The target is a four-helix bundle protein from a Kofleriaceae bacterium, possibly one domain of a longer chain: MLDAQFLVLDLLRALEPLCVQLQTRSPALADQLRRAATSVGLNLSEGVRRTGRDKKHSYRIAAAEAQETKFALEVALAWRWLDEPAVATVRVLADRVGAVTYALAR

The starting binder is a nanobody, numbered sequentially rather than by an antibody scheme: QVQLVESGGGLVQAGGSLRLSCAASESTSRIVVAGWFRQAPGPEREFVATIIWRVGSTYYRNSVKGRFTISRDNAKNTVYLQMNNMKPEDTAVYYCAAQETGGIVTAEYYSYWGQGTQVTVSS

This is the structural model for those sequences.
């Protein structure tokens, strides 16, 4: 596994209790967060086994899903469905996943 | 099941230093956050410092910023707390804690706890 895949698993573990909390306020946003963050990991896994342009395409999808994850967290904060202390760890992990997937996608 | 064992506690004079260690009994691959809490006489364990294991980002209680440094050694499955310029109010039982989720400062999010090590700072 890539180091980035382990990082995504950490992100998913940290997201789990937040998605449970968010489910009562916005099931749609909770589902969106779960799908986007999971998709980062799945596309990284797919890209590992590909070559050339197909590899870069998988990594670009992972990078886009990482940005969607980051933005969905900000949406939850803007609606006050989550607060800053609750998202502190997840934000750090999502930012790092974003940086790594961006680097892989170049 | 992860077991945590603290070491390095003891007696120190005000202004002195101590280094706490916390060794995990098995792989930390599922641990997202590790850290240190302390309990002086009173009902609650107080947040001291945490580290996000994989990325190394740290978070500190305001009263210990600049004096305490948390770090980890991934190869040894060990978390450290370097405590410098210690004060009598730092006297407490220090607990190592770890969790598989993302809570940083709230003791209730931590699933794994050491048995604690006494730190006493004399005037």
């Amino acid at each position: 596994m890539l180091d980035a895949q382990f990082l995504v698993l950490d992100l998913l573990r940290a997201l789990e209790p937040l998605c449970v909390q968010l489910q009562t306020r916005s099931p749609a946003l909770a589902d969106q967060l779960r799908r986007a963050a999971t998709s980062v990991g799945l596309n990284l896994s797919e890209g590992v086994r590909r070559t050339g342009r197909d590899k870069k395409h998988s990594y670009r999808i992972a990078a886009a899903e990482a940005q969607e994850t980051k933005f969905a967290l900000e949406v939850a904060l803007a609606w006050r469905w989550l607060d800053e202390p609750a998202v502190a760890t997840v934000r750090v992990l999502a930012d790092r996943v974003g940086a790594v997937t961006y680097a892989l996608a170049r | 099941q992860v077991q945590l064992v603290e070491s390095g506690g003891g007696l120190v004079q005000a202004g002195g230093s101590l280094r706490l260690s916390c060794a995990a009994s098995e792989s930390t691959s599922r641990i997202v956050v590790a850290g240190w809490f302390r309990q002086a006489p009173g009902p609650e364990r107080e947040f001291v410092a945490t580290i996000i294991w994989r990325v190394g980002s740290t978070y500190y209680r305001n009263s210990v910023k600049g004096r305490f440094t948390i770090s980890r050694d991934n190869a040894k499955n060990t978390v450290y707390l370097q405590m410098n310029n210690m004060k009598p109010e730092d006297t407490a039982v220090y607990y190592c804690a770890a969790q598989e989720t993302g809570g940083i400062v709230t003791a209730e999010y931590y699933s794994y706890w050491g048995q604690g090590t006494q730190v006493t700072v004399s005037s």

The site lies on the target's helices and comprises Phe6, Leu7, Asp10, Arg13, Ala14, Pro17, Ala88, Thr89, Val92, Leu93 and Arg96. All structures and binding outcomes here are computed, not measured. Each mutant carries substitutions in the nanobody and is compared with the reference, the best design so far, which is initially the starting binder.

What are R54I and T101W likely to do to binding? Likely diminish it greatly, and no reliable complex is predicted. In the reference, CDR2's Arg54 lies against target Phe6 and Leu7 and forms a salt bridge with Asp10, while CDR3's Thr101 rests on target Pro17. Isoleucine cannot supply the charge, and tryptophan may be too bulky.

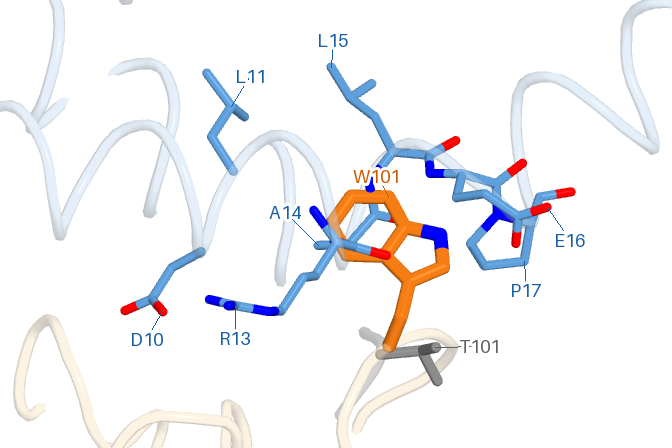
T101W overlaid on the reference pose near target Arg13, Ala14 and Pro17, with the old side chain gray, the new one orange and target residues blue. In every panel, a dashed line is a polar contact in that particular model; the text counts only contacts that most of the models share.

Is the I31L, I52V, T101I mutant worth pursuing? No, it is predicted to bind far worse, with no dependable placement. Ile31 in CDR1 has no lasting target contact, but Ile52 in CDR2 covers target Thr89, Val92 and Leu93. The shorter valine may underfill that largely nonpolar patch, though the other substitutions could contribute.

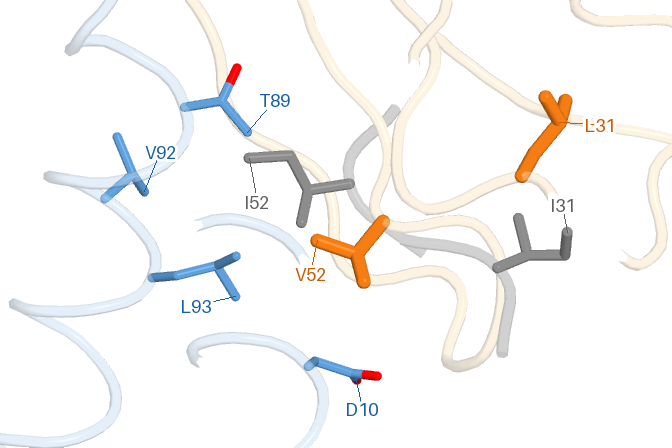
I52V and I31L with target Asp10, Thr89, Val92 and Leu93.

Is predicted binding worse or better with I52V, R54Y and S57K? Far worse, and the pose is uncertain. Ser57 in CDR2 only grazes target Val92, so the likelier costs are trimming Ile52 and replacing Arg54 with a neutral ring that cannot form a salt bridge with target Asp10.

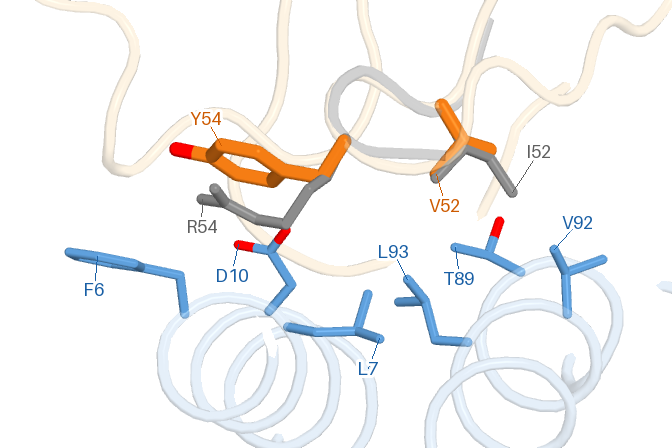
I52V and R54Y overlaid on the reference pose near target Phe6, Asp10 and Val92.

What should V33K and I52P do to binding? Likely weaken it sharply, as the mutant finds no convincing position. Val33 in CDR1 just brushes target Thr89, where a long, charged lysine may fit poorly. Proline at 52 has less reach than isoleucine and could distort the loop.

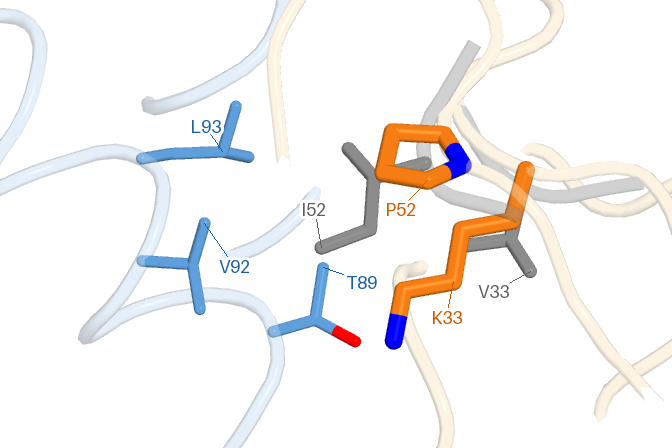
I52P and V33K overlaid on the reference pose near target Thr89, Val92 and Leu93.

Is the R30Y, G102P mutant worth pursuing? No, predicted binding is far poorer and the complex is unresolved. CDR1's Arg30 lies against target Arg13 despite their like charges, and CDR3's Gly102 hydrogen-bonds through its backbone to target Thr89. Tyrosine would remove the repulsion, but proline restricts the backbone and could disrupt that bond.

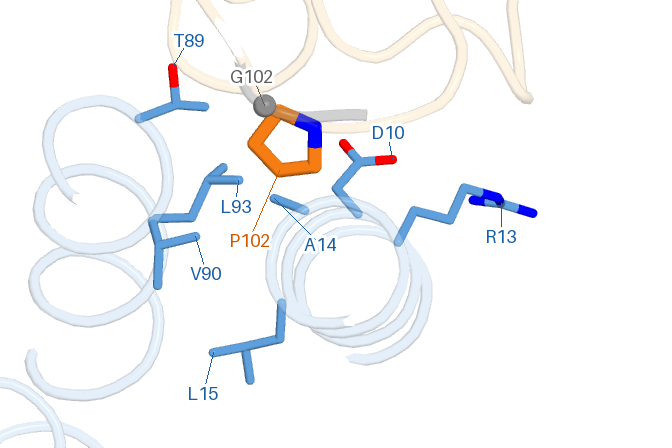
G102P overlaid on the reference pose near target Ala14, Thr89 and Leu93.

Is binding worse or better with I31M and E100L? Neither: it is predicted to be about the same, although the pose differs. Position 31 has no steady contact before or after, and CDR3's Glu100 gives up only a faint touch on target Arg13, which may explain the tolerance. The reference stays.

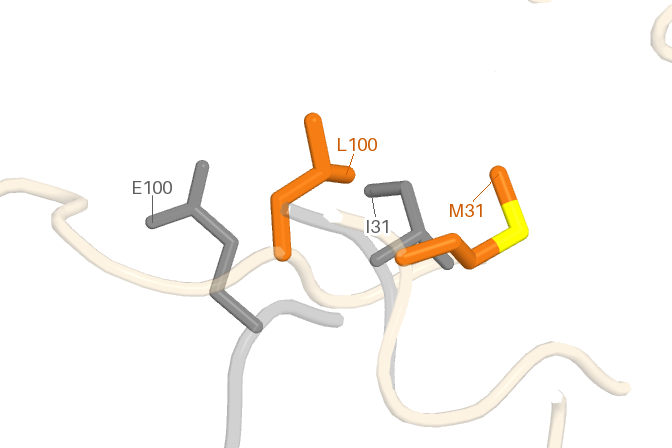
E100L and I31M with the earlier binder overlaid on the new pose and no target residue close enough to show.

What are R54L and E100D likely to do to binding? Likely diminish it greatly, leaving no credible pose. Leucine could suit target Phe6 and Leu7 but offers Asp10 no countercharge. Since position 100 has already tolerated a more drastic change, losing Arg54 is the stronger suspect.

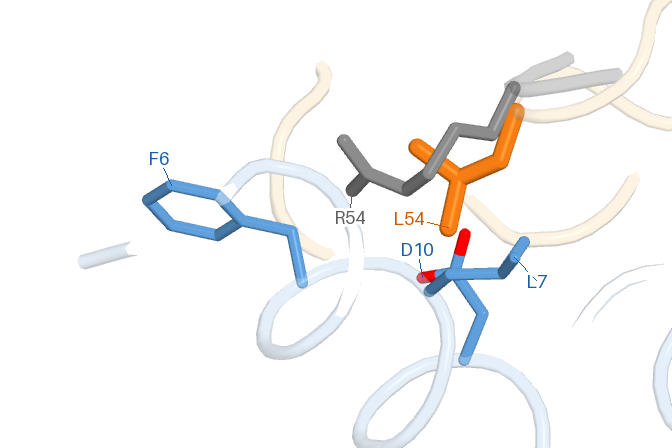
R54L overlaid on the reference pose near target Phe6, Leu7 and Asp10.

Does the S29Y, R54Q, G102S mutant merit pursuit? No, it is expected to bind far worse, and its placement is doubtful. Ser29 in CDR1 only skims target Asp10 and Arg13. Glutamine at 54 is polar but uncharged, and even serine at 102 may disturb the backbone's approach to target Thr89.

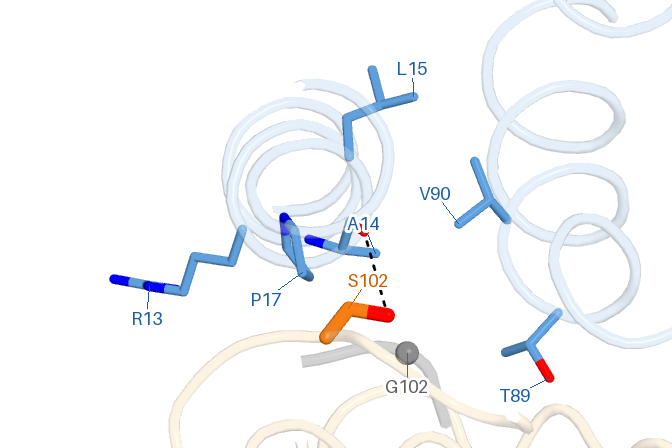
G102S with target Arg13, Ala14 and Thr89.

Is predicted binding worse or better with G102Y and I104Y? Far worse, with no trustworthy complex. In the reference, Gly102 bonds to target Thr89, and nearby Ile104 sits against target Ala88 and Thr89. Large rings may crowd this close approach to the helix.

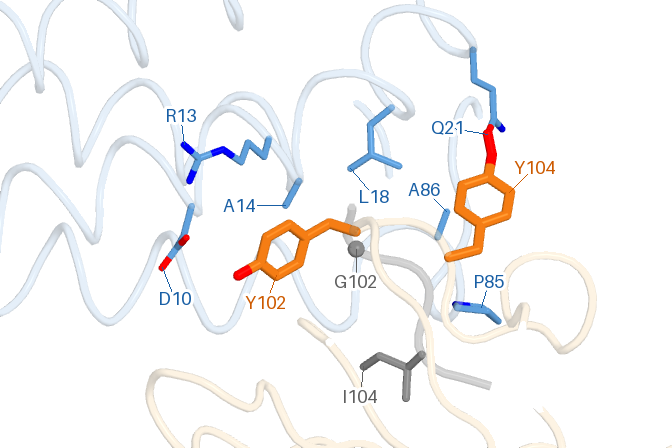
G102Y and I104Y with target Arg13, Ala14 and Pro85.

How are V33K, R54Y and T101K likely to affect binding? They likely reduce it severely, and no firm pose emerges. The salt bridge to target Asp10 is again forfeited, while lysines replace small residues beside target Thr89 and Pro17, with no obvious charge partner. Their separate effects are unknown.

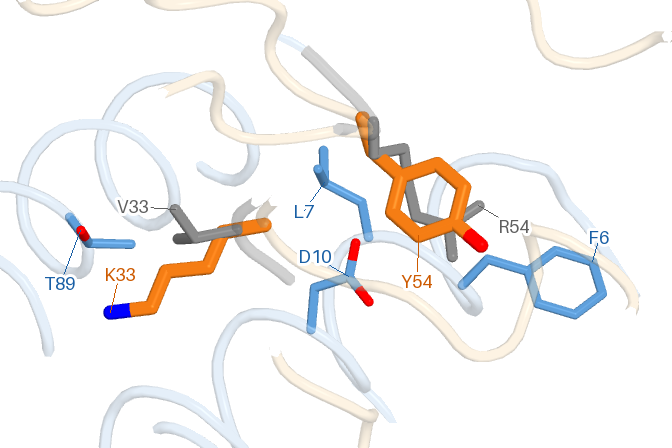
R54Y and V33K overlaid on the reference pose near target Phe6, Asp10 and Thr89.

Is the G103E mutant worth pursuing? Yes, it is predicted to bind better, and it becomes the reference. Neither glycine nor glutamate at this CDR3 position holds a target contact, and Ile104 actually loosens from target Ala88 and Thr89. The contacts do not explain the gain, though replacing glycine might steady the loop.

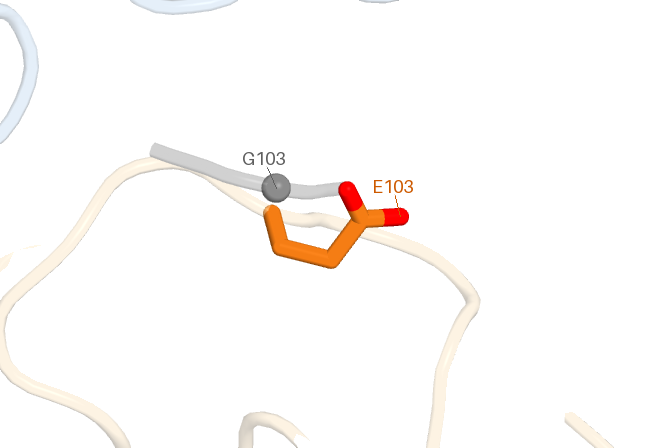
G103E, with no target residue close enough to show.

Is predicted binding worse or better with R30G, I52L and G102L? Far worse, and the complex cannot be placed with confidence. Glycine removes the side chain lying against target Arg13. Leucine reshapes position 52, which now rests on target Thr89 and Val92, and adds bulk at 102. Any of these could be responsible.

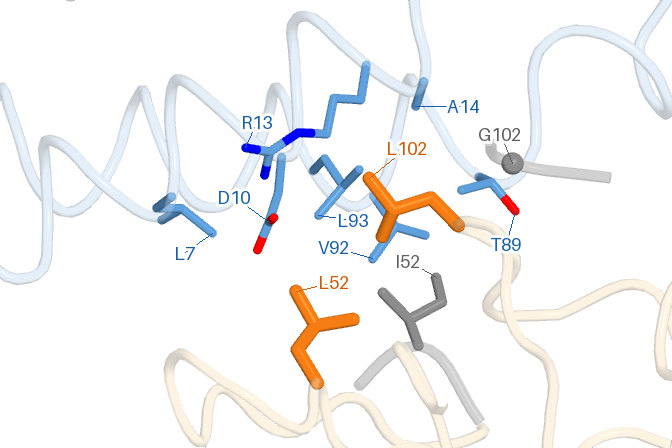
G102L and I52L with target Ala14, Thr89, Val92 and Leu93.

What are S57E and I104L likely to do to binding? Likely enhance it, and both enter the reference. Glu57 settles against target Val92, which serine hardly reached, while Leu104 touches target Ala88 and Thr89 as lightly as isoleucine did. The longer side chain at 57 may help, but neither substitution is tested alone.

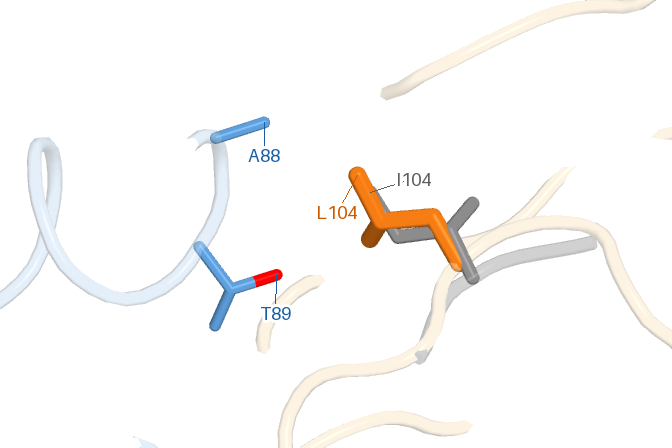
I104L with target Ala88 and Thr89.

Is the S29T, I52T, Y59K mutant worth pursuing? No, predicted binding falls steeply and the pose is unreliable. Ser29 makes only glancing contact, as does CDR2's Tyr59 with target Ala88 and Val92. Threonine at 52 is smaller and more polar than isoleucine, so it plausibly covers target Thr89 and Val92 less well.

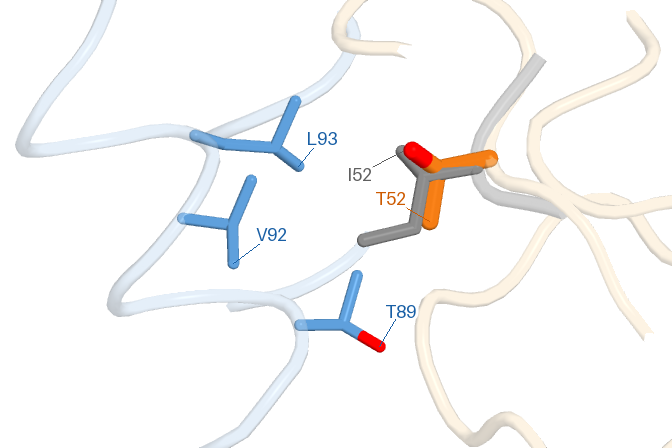
I52T overlaid on the reference pose near target Thr89, Val92 and Leu93.

Is predicted binding worse or better with L104Y? Far worse. Tyrosine keeps leucine's light contact with target Ala88 and Thr89 and also brushes Pro85. These contacts do not account for so large a loss, but the position seems to suit an aliphatic side chain better than this ring.

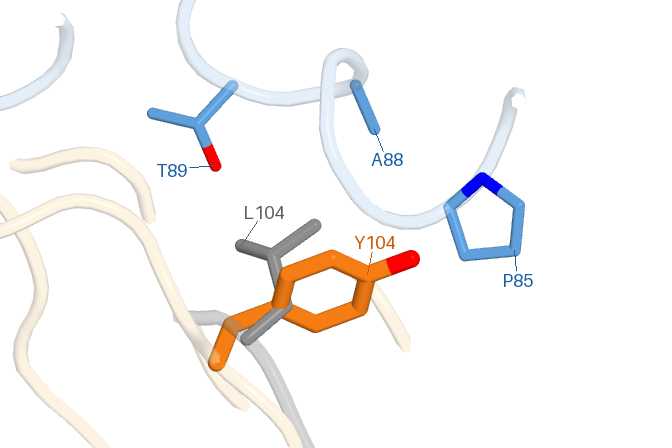
L104Y with target Pro85, Ala88 and Thr89.

What should S29R, Q99N and T101N do to binding? Likely improve it, and the mutant becomes the reference. Arg29 trades serine's faint contacts for packing against target Phe6, an aromatic ring that can suit arginine. Asn101 only skims target Arg13, Ala14 and Pro17, and CDR3 position 99 still has no steady contact. The Phe6 contact is a plausible, unisolated cause.

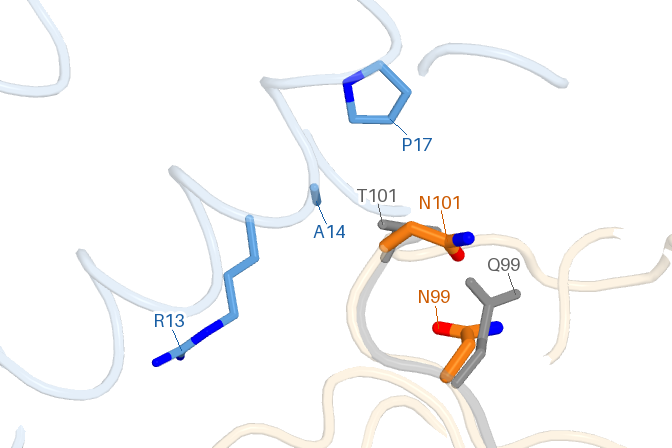
T101N and Q99N with target Arg13, Ala14 and Pro17.

Is the R30N, E57Y mutant worth pursuing? No, it is predicted to bind worse. Asn30 stays against target Arg13 and replaces repulsion with a hydrogen bond, while Tyr57 rests on target Val92 as glutamate did. The contacts look favorable and leave the decline unexplained.

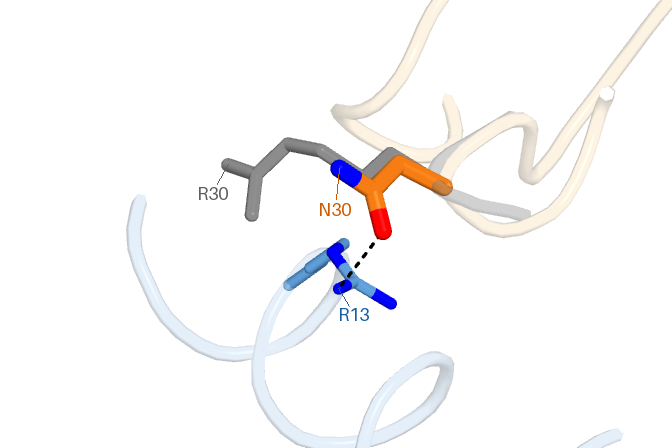
R30N with target Arg13.

The best design carries S29R, S57E, Q99N, T101N, G103E and I104L. It has a confidently modelled interface and is predicted to bind far better than the starting binder: QVQLVESGGGLVQAGGSLRLSCAASESTRRIVVAGWFRQAPGPEREFVATIIWRVGETYYRNSVKGRFTISRDNAKNTVYLQMNNMKPEDTAVYYCAANENGELVTAEYYSYWGQGTQVTVSS

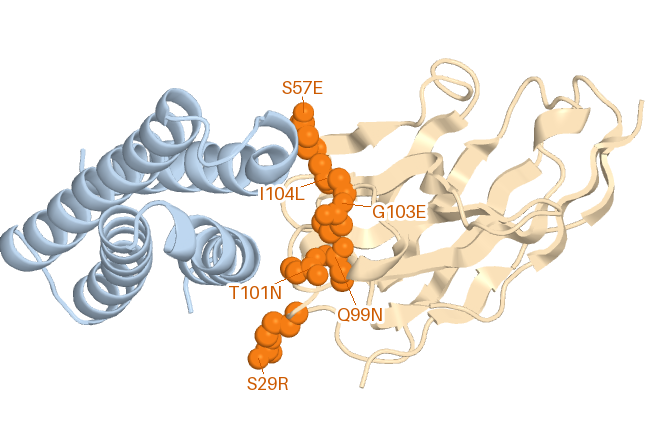
The final complex, with the target pale blue, the binder pale orange and side chains that differ from the start as orange spheres.

Against this target, the predictions favor keeping the binder's Arg54 for target Phe6, Leu7 and Asp10, the nonpolar Ile52 for target Thr89 and Val92, and Gly102 for its backbone bond to target Thr89. Every mutant altering these fares far worse, though always with other substitutions present. The binder's Val32 against target Asp10 and Arg13, and Val55 against target Arg96, also carry the interface but are untested.

Around that core, the predictions favor designs with long side chains at binder positions 29 and 57, arginine reaching target Phe6 and glutamate reaching target Val92, along with glutamate at 103 and an aliphatic residue at 104. They argue against tyrosine at 104 and, less directly, against lysine at 33 or bulk at 101. They also favor retaining Arg30, since no mutant that removes its like-charge pairing with target Arg13 is predicted to bind better.